# Fitting a minibinder to ribosomal protein uS9

An arginine reaches out from a strand of the target, with other arginines nearby and a partly hydrophobic helical surface alongside. This site belongs to small ribosomal subunit protein uS9 from Planctomycetota, and its designed partner is a 92-residue minibinder.

Target sequence: MVAVKKDKINGDALGTGRRKSSIARVRVRAGSGKVTINRKPLEAYFVNDQDREAIVQTLESCSVREAVDVLVRVHGGGTTGQAGAVRMGLARALVSFNEEHFHTLRDGDFLTRDSRMKERKKPGLRGARRGVQFSKR

Starting binder: GHGSVSSANKKNLMIIVKALKKIIKKLRKEIKDGGGGDEYLEYLLMMAADAADNLLEDLDGDDEEKEEYLEEDLEEFIQLLEELIKIIIERQ

The predicted pose of the binder on its target:
């Protein structure tokens, strides 16, 4: 029986992620740690530290931060939604890249929409009316 | 010209994707009824069903932007099917 470890002969390992109206299509290939989002470096596209960390943590969970290159096309929604979509798409692409990543990524809740990075629901935010509209006037 | 063929091709592709989604759903049930035990295979079947849904959404739209997404979503769907076939053959 031949080992199932593979280089993708047709190119990249693919994964798609969705978060609200954001859709991310992620490609992963062997490389040196380059992450490109919509033809821009990761740091230029996601300026918010939390958004970047969501992507970096996914790569680090599989110990591939410097072993793969990642190319992402993402559209729709706001920046935080796009980062969530990319996180999910990247995790799915990493499983496609090497099935040994499956256990780690599933256990870390990277492979489903119900991750810890999902939309925050706080009573204060939902119950807070914008202060100016009621006080008057 | 060339454009008239793409409308018929979208309809045929939608029919094919719907048929494949039914097959994927049947395989998921058969694995569940057979006692499961292959979490990776079950995961791949779930992702293939999600990819089929993405394709069906792309085919239901009529924006030029969705034609670009359709090509990428189709590539992902095919890659998932290839991986599924490989795993199924190796496990018998």
């Amino acid at each position: 029986m031949v080992a199932v470890k593979k280089d993708k002969i047709n190119g990249d390992a693919l994964g798609t992620g969705r978060r609200k109206s954001s859709i991310a299509r992620v490609r992963v290939r062997a490389g040196s740690g380059k992450v490109t989002i919509n033809r821009k470096p990761l740091e230029a596209y996601f300026v918010n530290d939390q958004d970047r960390e969501a992507i970096v943590q996914t790569l680090e969970s599989c110990s591939v931060r410097e072993a793969v290159d990642v190319l992402v096309r993402v559209h729709g929604g706001g920046t935080t939604g796009q980062a969530g979509a990319v996180r999910m798409g990247l995790a799915r692409a990493l499983v496609s890249f090497n099935e040994e990543h499956f256990h780690t990524l599933r256990d870390g809740d990277f492979l489903t929409r119900d991750s810890r990075m999902k939309e925050r629901k706080k009573p204060g935010l939902r119950g807070a009316r914008r202060g100016v509209q009621f006080s008057k006037r | 010209g060339h454009g008239s063929v793409s409308s018929a091709n979208k309809k045929n592709l939608m029919i094919i994707v719907k048929a494949l989604k039914k097959i994927i759903k049947k395989l998921r049930k058969e694995i569940k009824d057979g006692g499961g035990g292959d979490e990776y295979l079950e995961y791949l079947l779930m992702m293939a069903a999600d990819a089929a849904d993405n394709l069906l959404e792309d085919l239901d739209g009529d924006d030029e932007e969705k034609e670009e997404y359709l090509e990428e979503d189709l590539e992902e769907f095919i890659q998932l099917l290839e991986e599924l076939i490989k795993i199924i053959i190796e496990r018998q």

All structures and outcomes here are computed, and none has been confirmed by experiment. Binder helix 2 mainly faces the target's helices, while helix 3 lies across its strands. Each step mutates the template, meaning the best design so far.

## The strand face and the start of helix 2

What does Glu72Phe do to target engagement?

Prediction: Probably much stronger engagement, and this variant becomes the template. On helix 3, Glu72 forms salt bridges with target Arg25 and Arg73. Phenylalanine gives these up and lies against target Leu14, Gly15, Arg25, Val26 and Arg27. The glycine plausibly leaves a hollow for the ring, walled by leucine and the arginines' hydrocarbon stems.

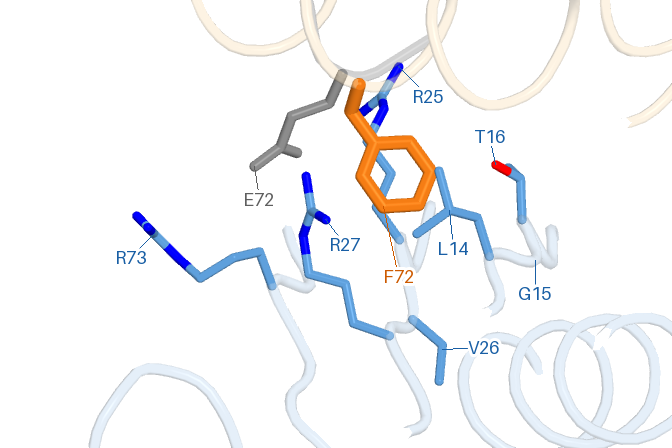
Glu72Phe, with the old side chain gray, the new one orange and target residues, including Gly15, Arg25 and Arg27, blue. Dashes in these pictures mark polar contacts in a single prediction; the text follows the consensus of the predictions, so the two can differ.

Is Glu39Pro better, worse or a tie?

Prediction: Worse. This helix 2 position still touches target Phe102 but loses its salt bridge to target Arg106, and binder Gln79 loses a hydrogen bond to the target backbone. Proline's rigidity may prevent the binder from compensating.

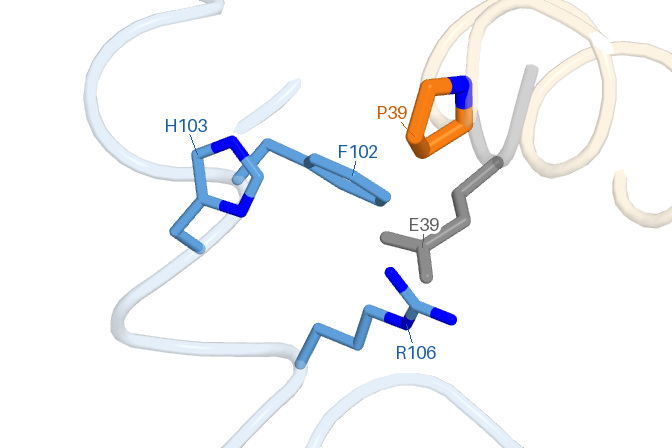
Glu39Pro beside target Phe102, His103 and Arg106.

Where does Gly35Glu stand relative to the template?

Prediction: Level with it. Neither residue makes a lasting target contact from this binder loop, so the template keeps its glycine.

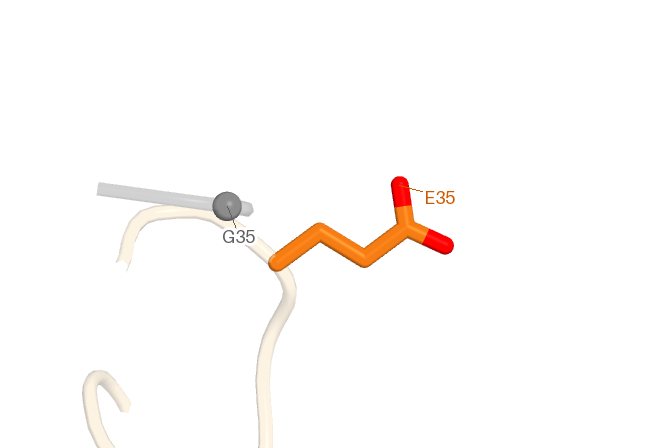
Gly35Glu, with no target residue near enough to draw.

## Along the target's strands

What would you expect from Asn54Tyr?

Prediction: Expect much weaker binding. Asn54 on helix 2 hydrogen-bonds to target Arg18, and with tyrosine the binder cannot be placed reliably. The ring may be too bulky for this polar spot.

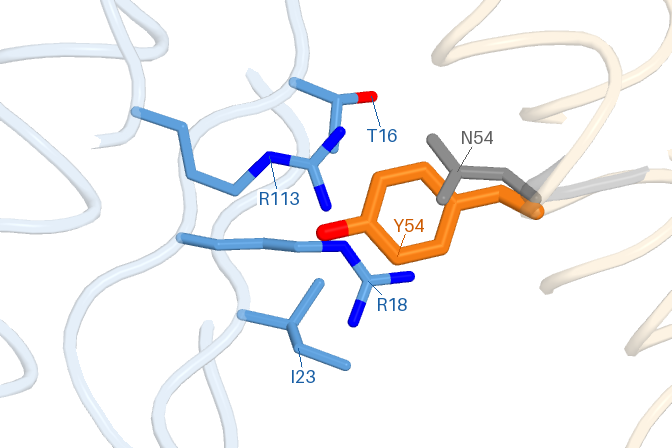
Asn54Tyr laid onto the template's pose, near target Thr16, Arg18 and Ile23.

Would you keep Gln79Asn or drop it?

Prediction: Either way, since modelled binding hardly shifts; the template stays. Gln79 on helix 3 hydrogen-bonds to the backbone of target Asp12 and Leu14, whereas the shorter asparagine only grazes that leucine. Those bonds appear dispensable.

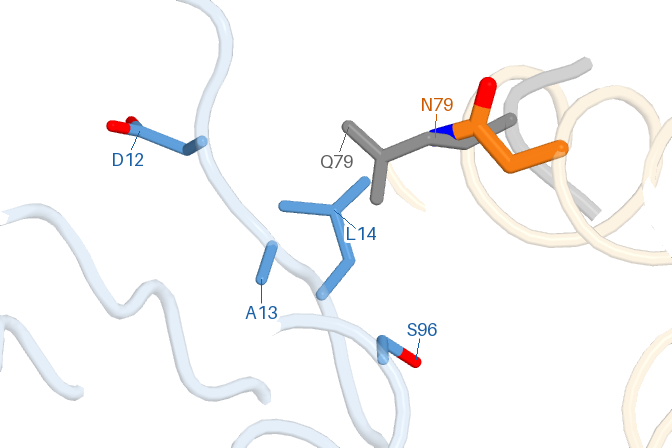
Gln79Asn beside target Asp12, Ala13 and Leu14.

What is the likely effect of Phe72Met?

Prediction: Likely a large loss in binding. Methionine still meets target Arg25, Val26 and Arg27 but no longer covers Leu14 and Gly15. Hydrophobicity alone seems insufficient without the breadth of a flat ring.

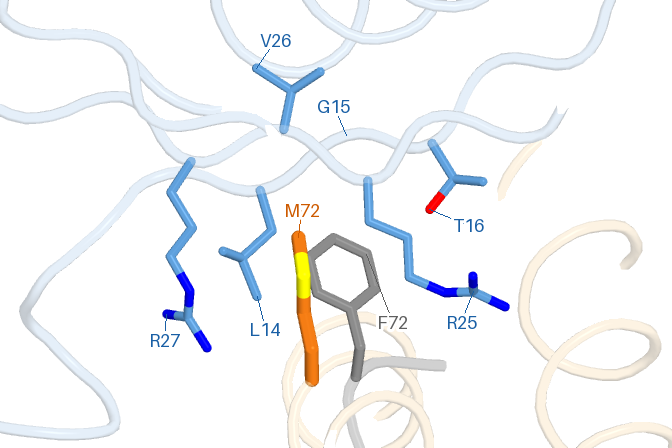
Phe72Met against target Leu14, Gly15, Arg25 and Arg27.

How does Glu57Ile affect target engagement?

Prediction: Probably no real change. Helix 2 loses a salt bridge to target Arg18, and isoleucine finds no stable partner. An exposed ion pair often adds little, because water competes for both charges.

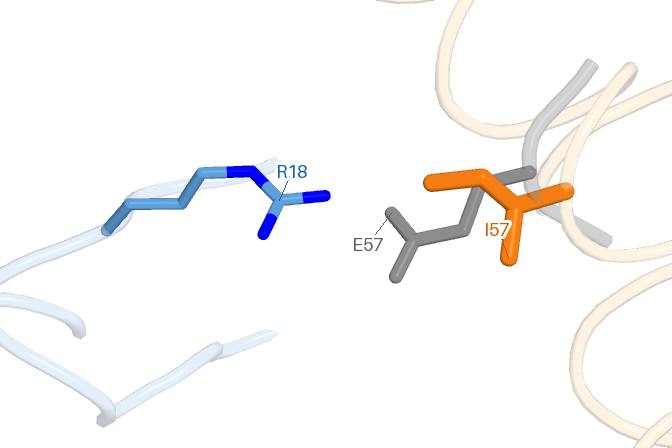
Glu57Ile beside target Arg18.

## Across both interface helices

Is the combination of Tyr43Lys, Phe72Tyr and Gln79Phe better, worse or a tie?

Prediction: Far worse, with no dependable placement of the binder. In the template, Tyr43 on helix 2 rests on target Val95, Phe102 and Leu111, a patch that should suit lysine poorly. The ring at binder position 72 also gains a hydroxyl, and position 79 loses its amide, so no single mutation can be blamed.

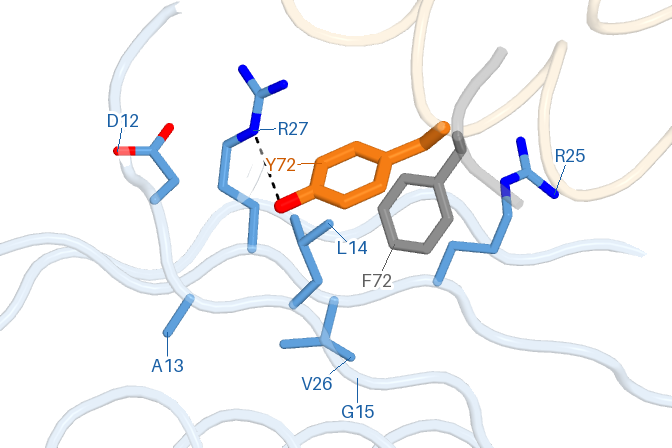
Phe72Tyr with target Leu14, Gly15, Arg25 and Arg27.

Where does a variant with Tyr40Gln, Glu75Ile and Glu76Arg stand?

Prediction: Far behind the template. The binder shifts, and its residue 40 leaves target Glu99 and Phe102 for Met1 and Val2. Binder Ile75 lacks the salt bridge to target Arg27, while Arg76 trades hydrogen bonds with target Thr16 for ones with Ser96 and the Leu14 backbone. Adding positive charge against an arginine-rich face may contribute, though the mutations are not separated.

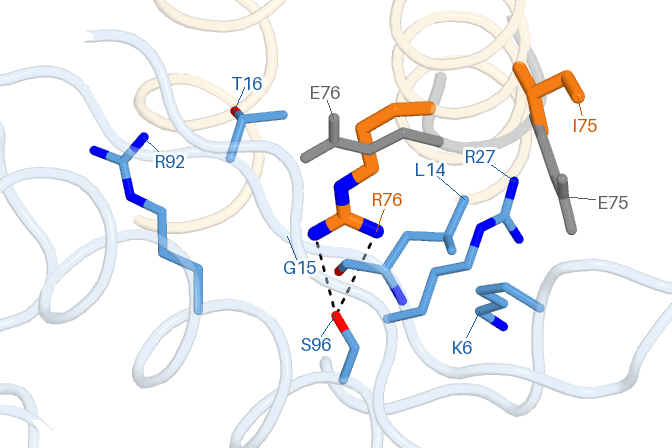
Glu76Arg and Glu75Ile near target Leu14, Thr16, Arg27 and Ser96.

What would you expect from Glu39Gln, Tyr40Phe and Glu76Leu together?

Prediction: Expect roughly unchanged binding, so none is carried forward. Binder Phe40 keeps a ring against target Glu99 and Phe102. Gln39 loses the salt bridge to target Arg106, and Leu76 loses the hydrogen bonds to target Thr16, which binder Phe72 now touches. Preserved packing may matter more than these polar links.

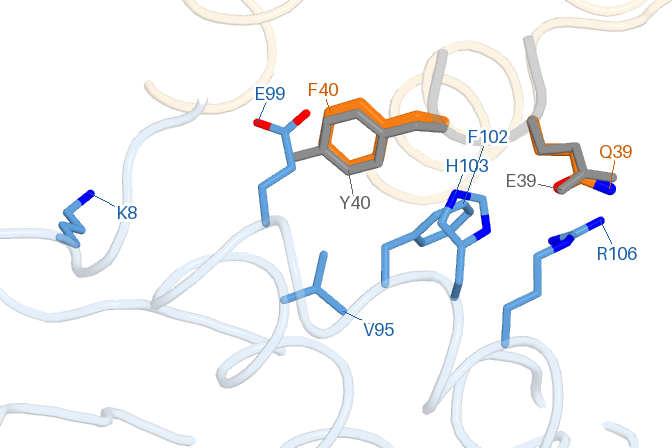
Tyr40Phe and Glu39Gln beside target Glu99, Phe102 and Arg106.

## Polar positions and the rim

Would you keep Asn54Asp or drop it?

Prediction: Drop it, as modelled binding suffers badly. Aspartate looks like a natural partner for target Arg18, which Asn54 hydrogen-bonds, yet no reliable complex emerges. The contacts do not explain this, but together with the tyrosine result it suggests a need for a small, neutral amide.

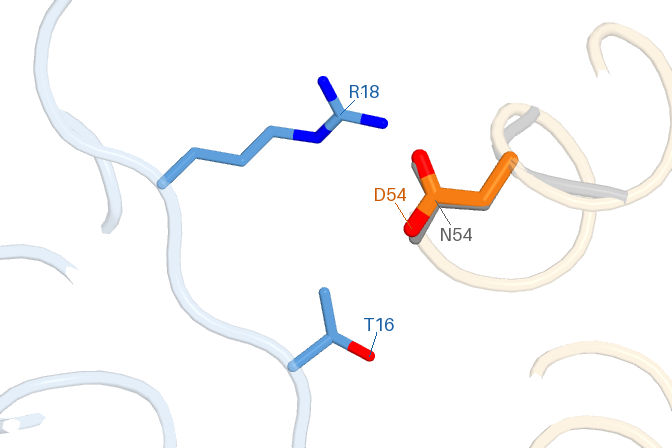
Asn54Asp laid onto the template's pose, near target Thr16 and Arg18.

What is the likely effect of Lys86Arg?

Prediction: Likely no real change. The charge is conserved, and neither side chain holds on to the target from this end of helix 3.

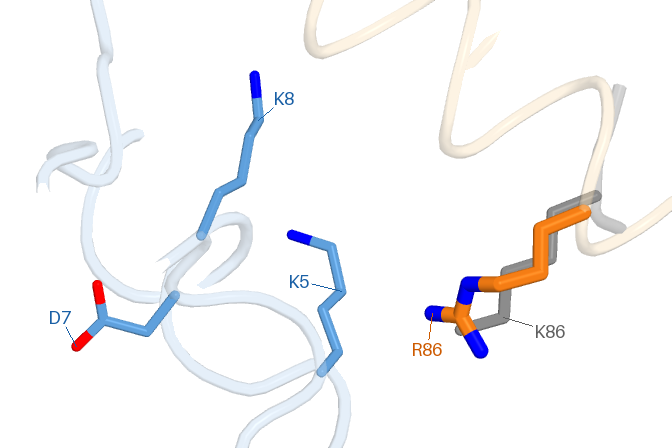
Lys86Arg with target Lys5, Asp7 and Lys8.

What do Asp73Tyr, Glu75Ile and Ile87Tyr together do to engagement?

Prediction: Probably weaker engagement. Helix 3 gives up salt bridges from Asp73 to target Arg25 and from Glu75 to target Arg27. Tyr73 leans on target Thr16 and Arg25 and hydrogen-bonds to the latter, apparently without repaying the cost. Tyr87 makes no lasting contact.

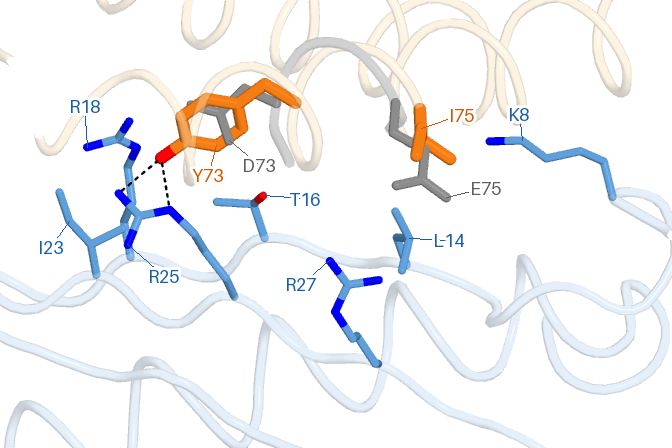
Glu75Ile and Asp73Tyr near target Leu14, Thr16, Arg25 and Arg27.

Is Glu39Gly better, worse or a tie?

Prediction: A tie. Glycine only brushes target Phe102 and Arg106, but binder Asp38 now hydrogen-bonds to target His103 and, through its backbone, to Arg106. Glycine's flexibility may allow an adjustment that proline does not.

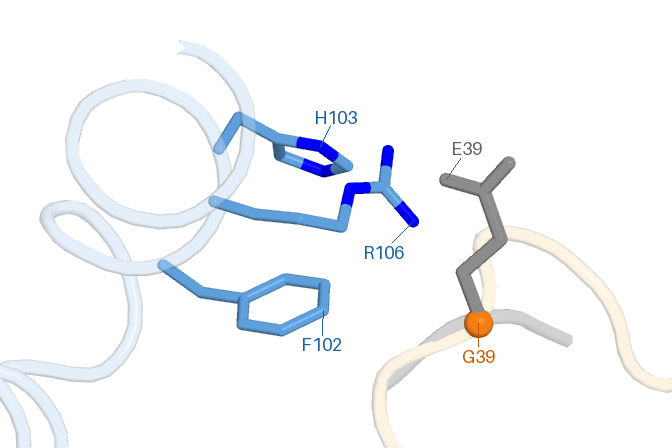
Glu39Gly beside target Phe102, His103 and Arg106.

Where does Asp73Tyr alone stand relative to the template?

Prediction: Behind it. The salt bridge to target Arg25 gives way to contact with target Thr16. This mutation could therefore account for the loss seen when it accompanies Glu75Ile and Ile87Tyr, and a small acid seems the better fit.

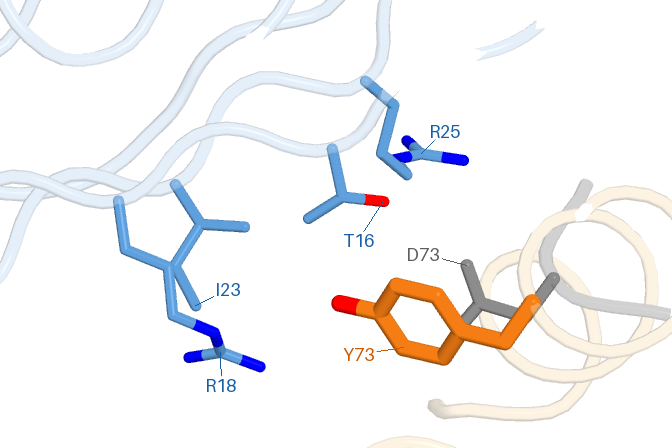
Asp73Tyr near target Thr16, Arg18 and Arg25.

## The helical patch and the strand face

What would you expect from Tyr43Glu?

Prediction: Expect much weaker binding. Without the ring that covers target Val95, Phe102 and Leu111, the binder finds no trustworthy position. Burying a charge on this nonpolar patch is probably costly, which also fits the earlier variant containing lysine here.

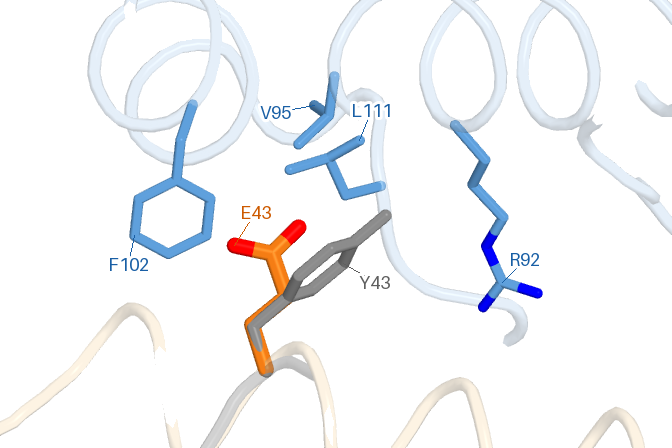
Tyr43Glu laid onto the template's pose, near target Val95, Phe102 and Leu111.

Would you keep or drop the combination of Tyr40Thr, Phe72Tyr and Asp73Asn?

Prediction: Drop it, as computed binding falls sharply and the binder's placement is uncertain. It removes a ring beside target Phe102, adds a hydroxyl near target Gly15 and neutralizes a partner of target Arg25. Both variants containing Tyr72 fare badly, but neither isolates it.

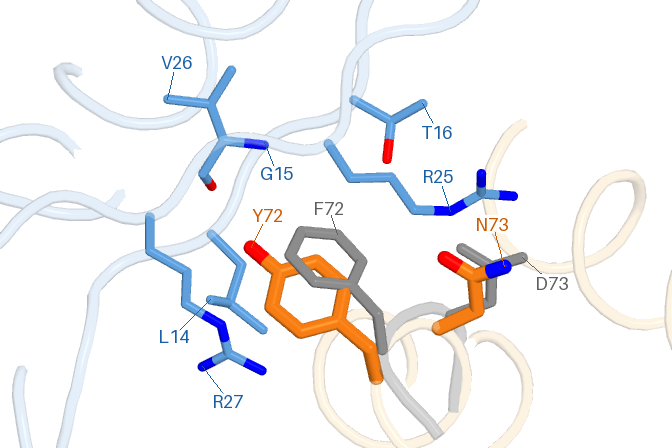
Phe72Tyr and Asp73Asn laid onto the template's pose, near target Gly15, Arg25 and Arg27.

What is the likely effect of Met47Val, Tyr69Asp and Glu75Asn together?

Prediction: Likely a gain in binding, and all three enter the template. Val47 on helix 2 keeps methionine's contact with target Arg92. On helix 3, Asp69 exchanges tyrosine's contacts with target His75 for a salt bridge to target Arg25. Asn75 loses the bridge to target Arg27 and just skims Ile9 and Leu14. The new ion pair is a plausible cause, but the credit belongs to the set.

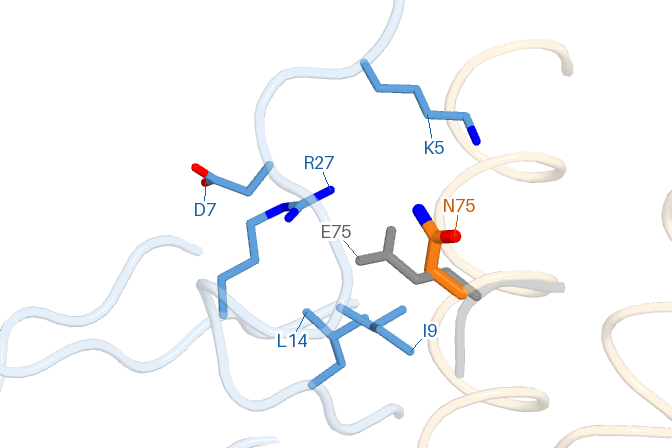
Glu75Asn near target Ile9, Leu14 and Arg27.

## The whole interface

The best design carries Met47Val, Tyr69Asp, Glu72Phe and Glu75Asn. Its interface is modelled with confidence, and it is predicted to bind far better than the start.

Final binder: GHGSVSSANKKNLMIIVKALKKIIKKLRKEIKDGGGGDEYLEYLLMVAADAADNLLEDLDGDDEEKEEDLEFDLNEFIQLLEELIKIIIERQ

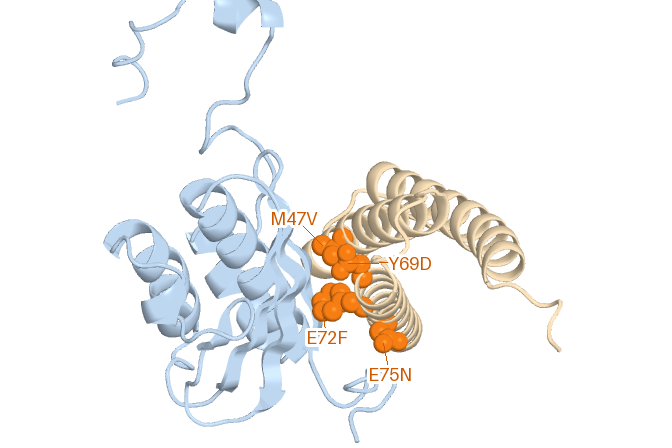
The final complex, with the target pale blue, the binder pale orange and side chains that differ from the start as orange spheres.

The predictions favor two aromatic anchors on the binder: Phe72 over target Gly15 and its neighbors, and Tyr43 on target Val95, Phe102 and Leu111. They also favor the neutral amide of binder Asn54 beside target Arg18. Acids suit the surroundings of target Arg25, which pairs with binder Asp58, Asp69 and Asp73 in the final model, although only Asp73 is tested alone.

Binder positions 35, 57, 79 and 86 tolerate the single mutations tried, so a salt bridge or hydrogen bond is not automatically important. In the binder, the predictions argue against glutamate or methionine at 72, charge at 43, bulk or an acid at 54, tyrosine at 73 and proline at 39.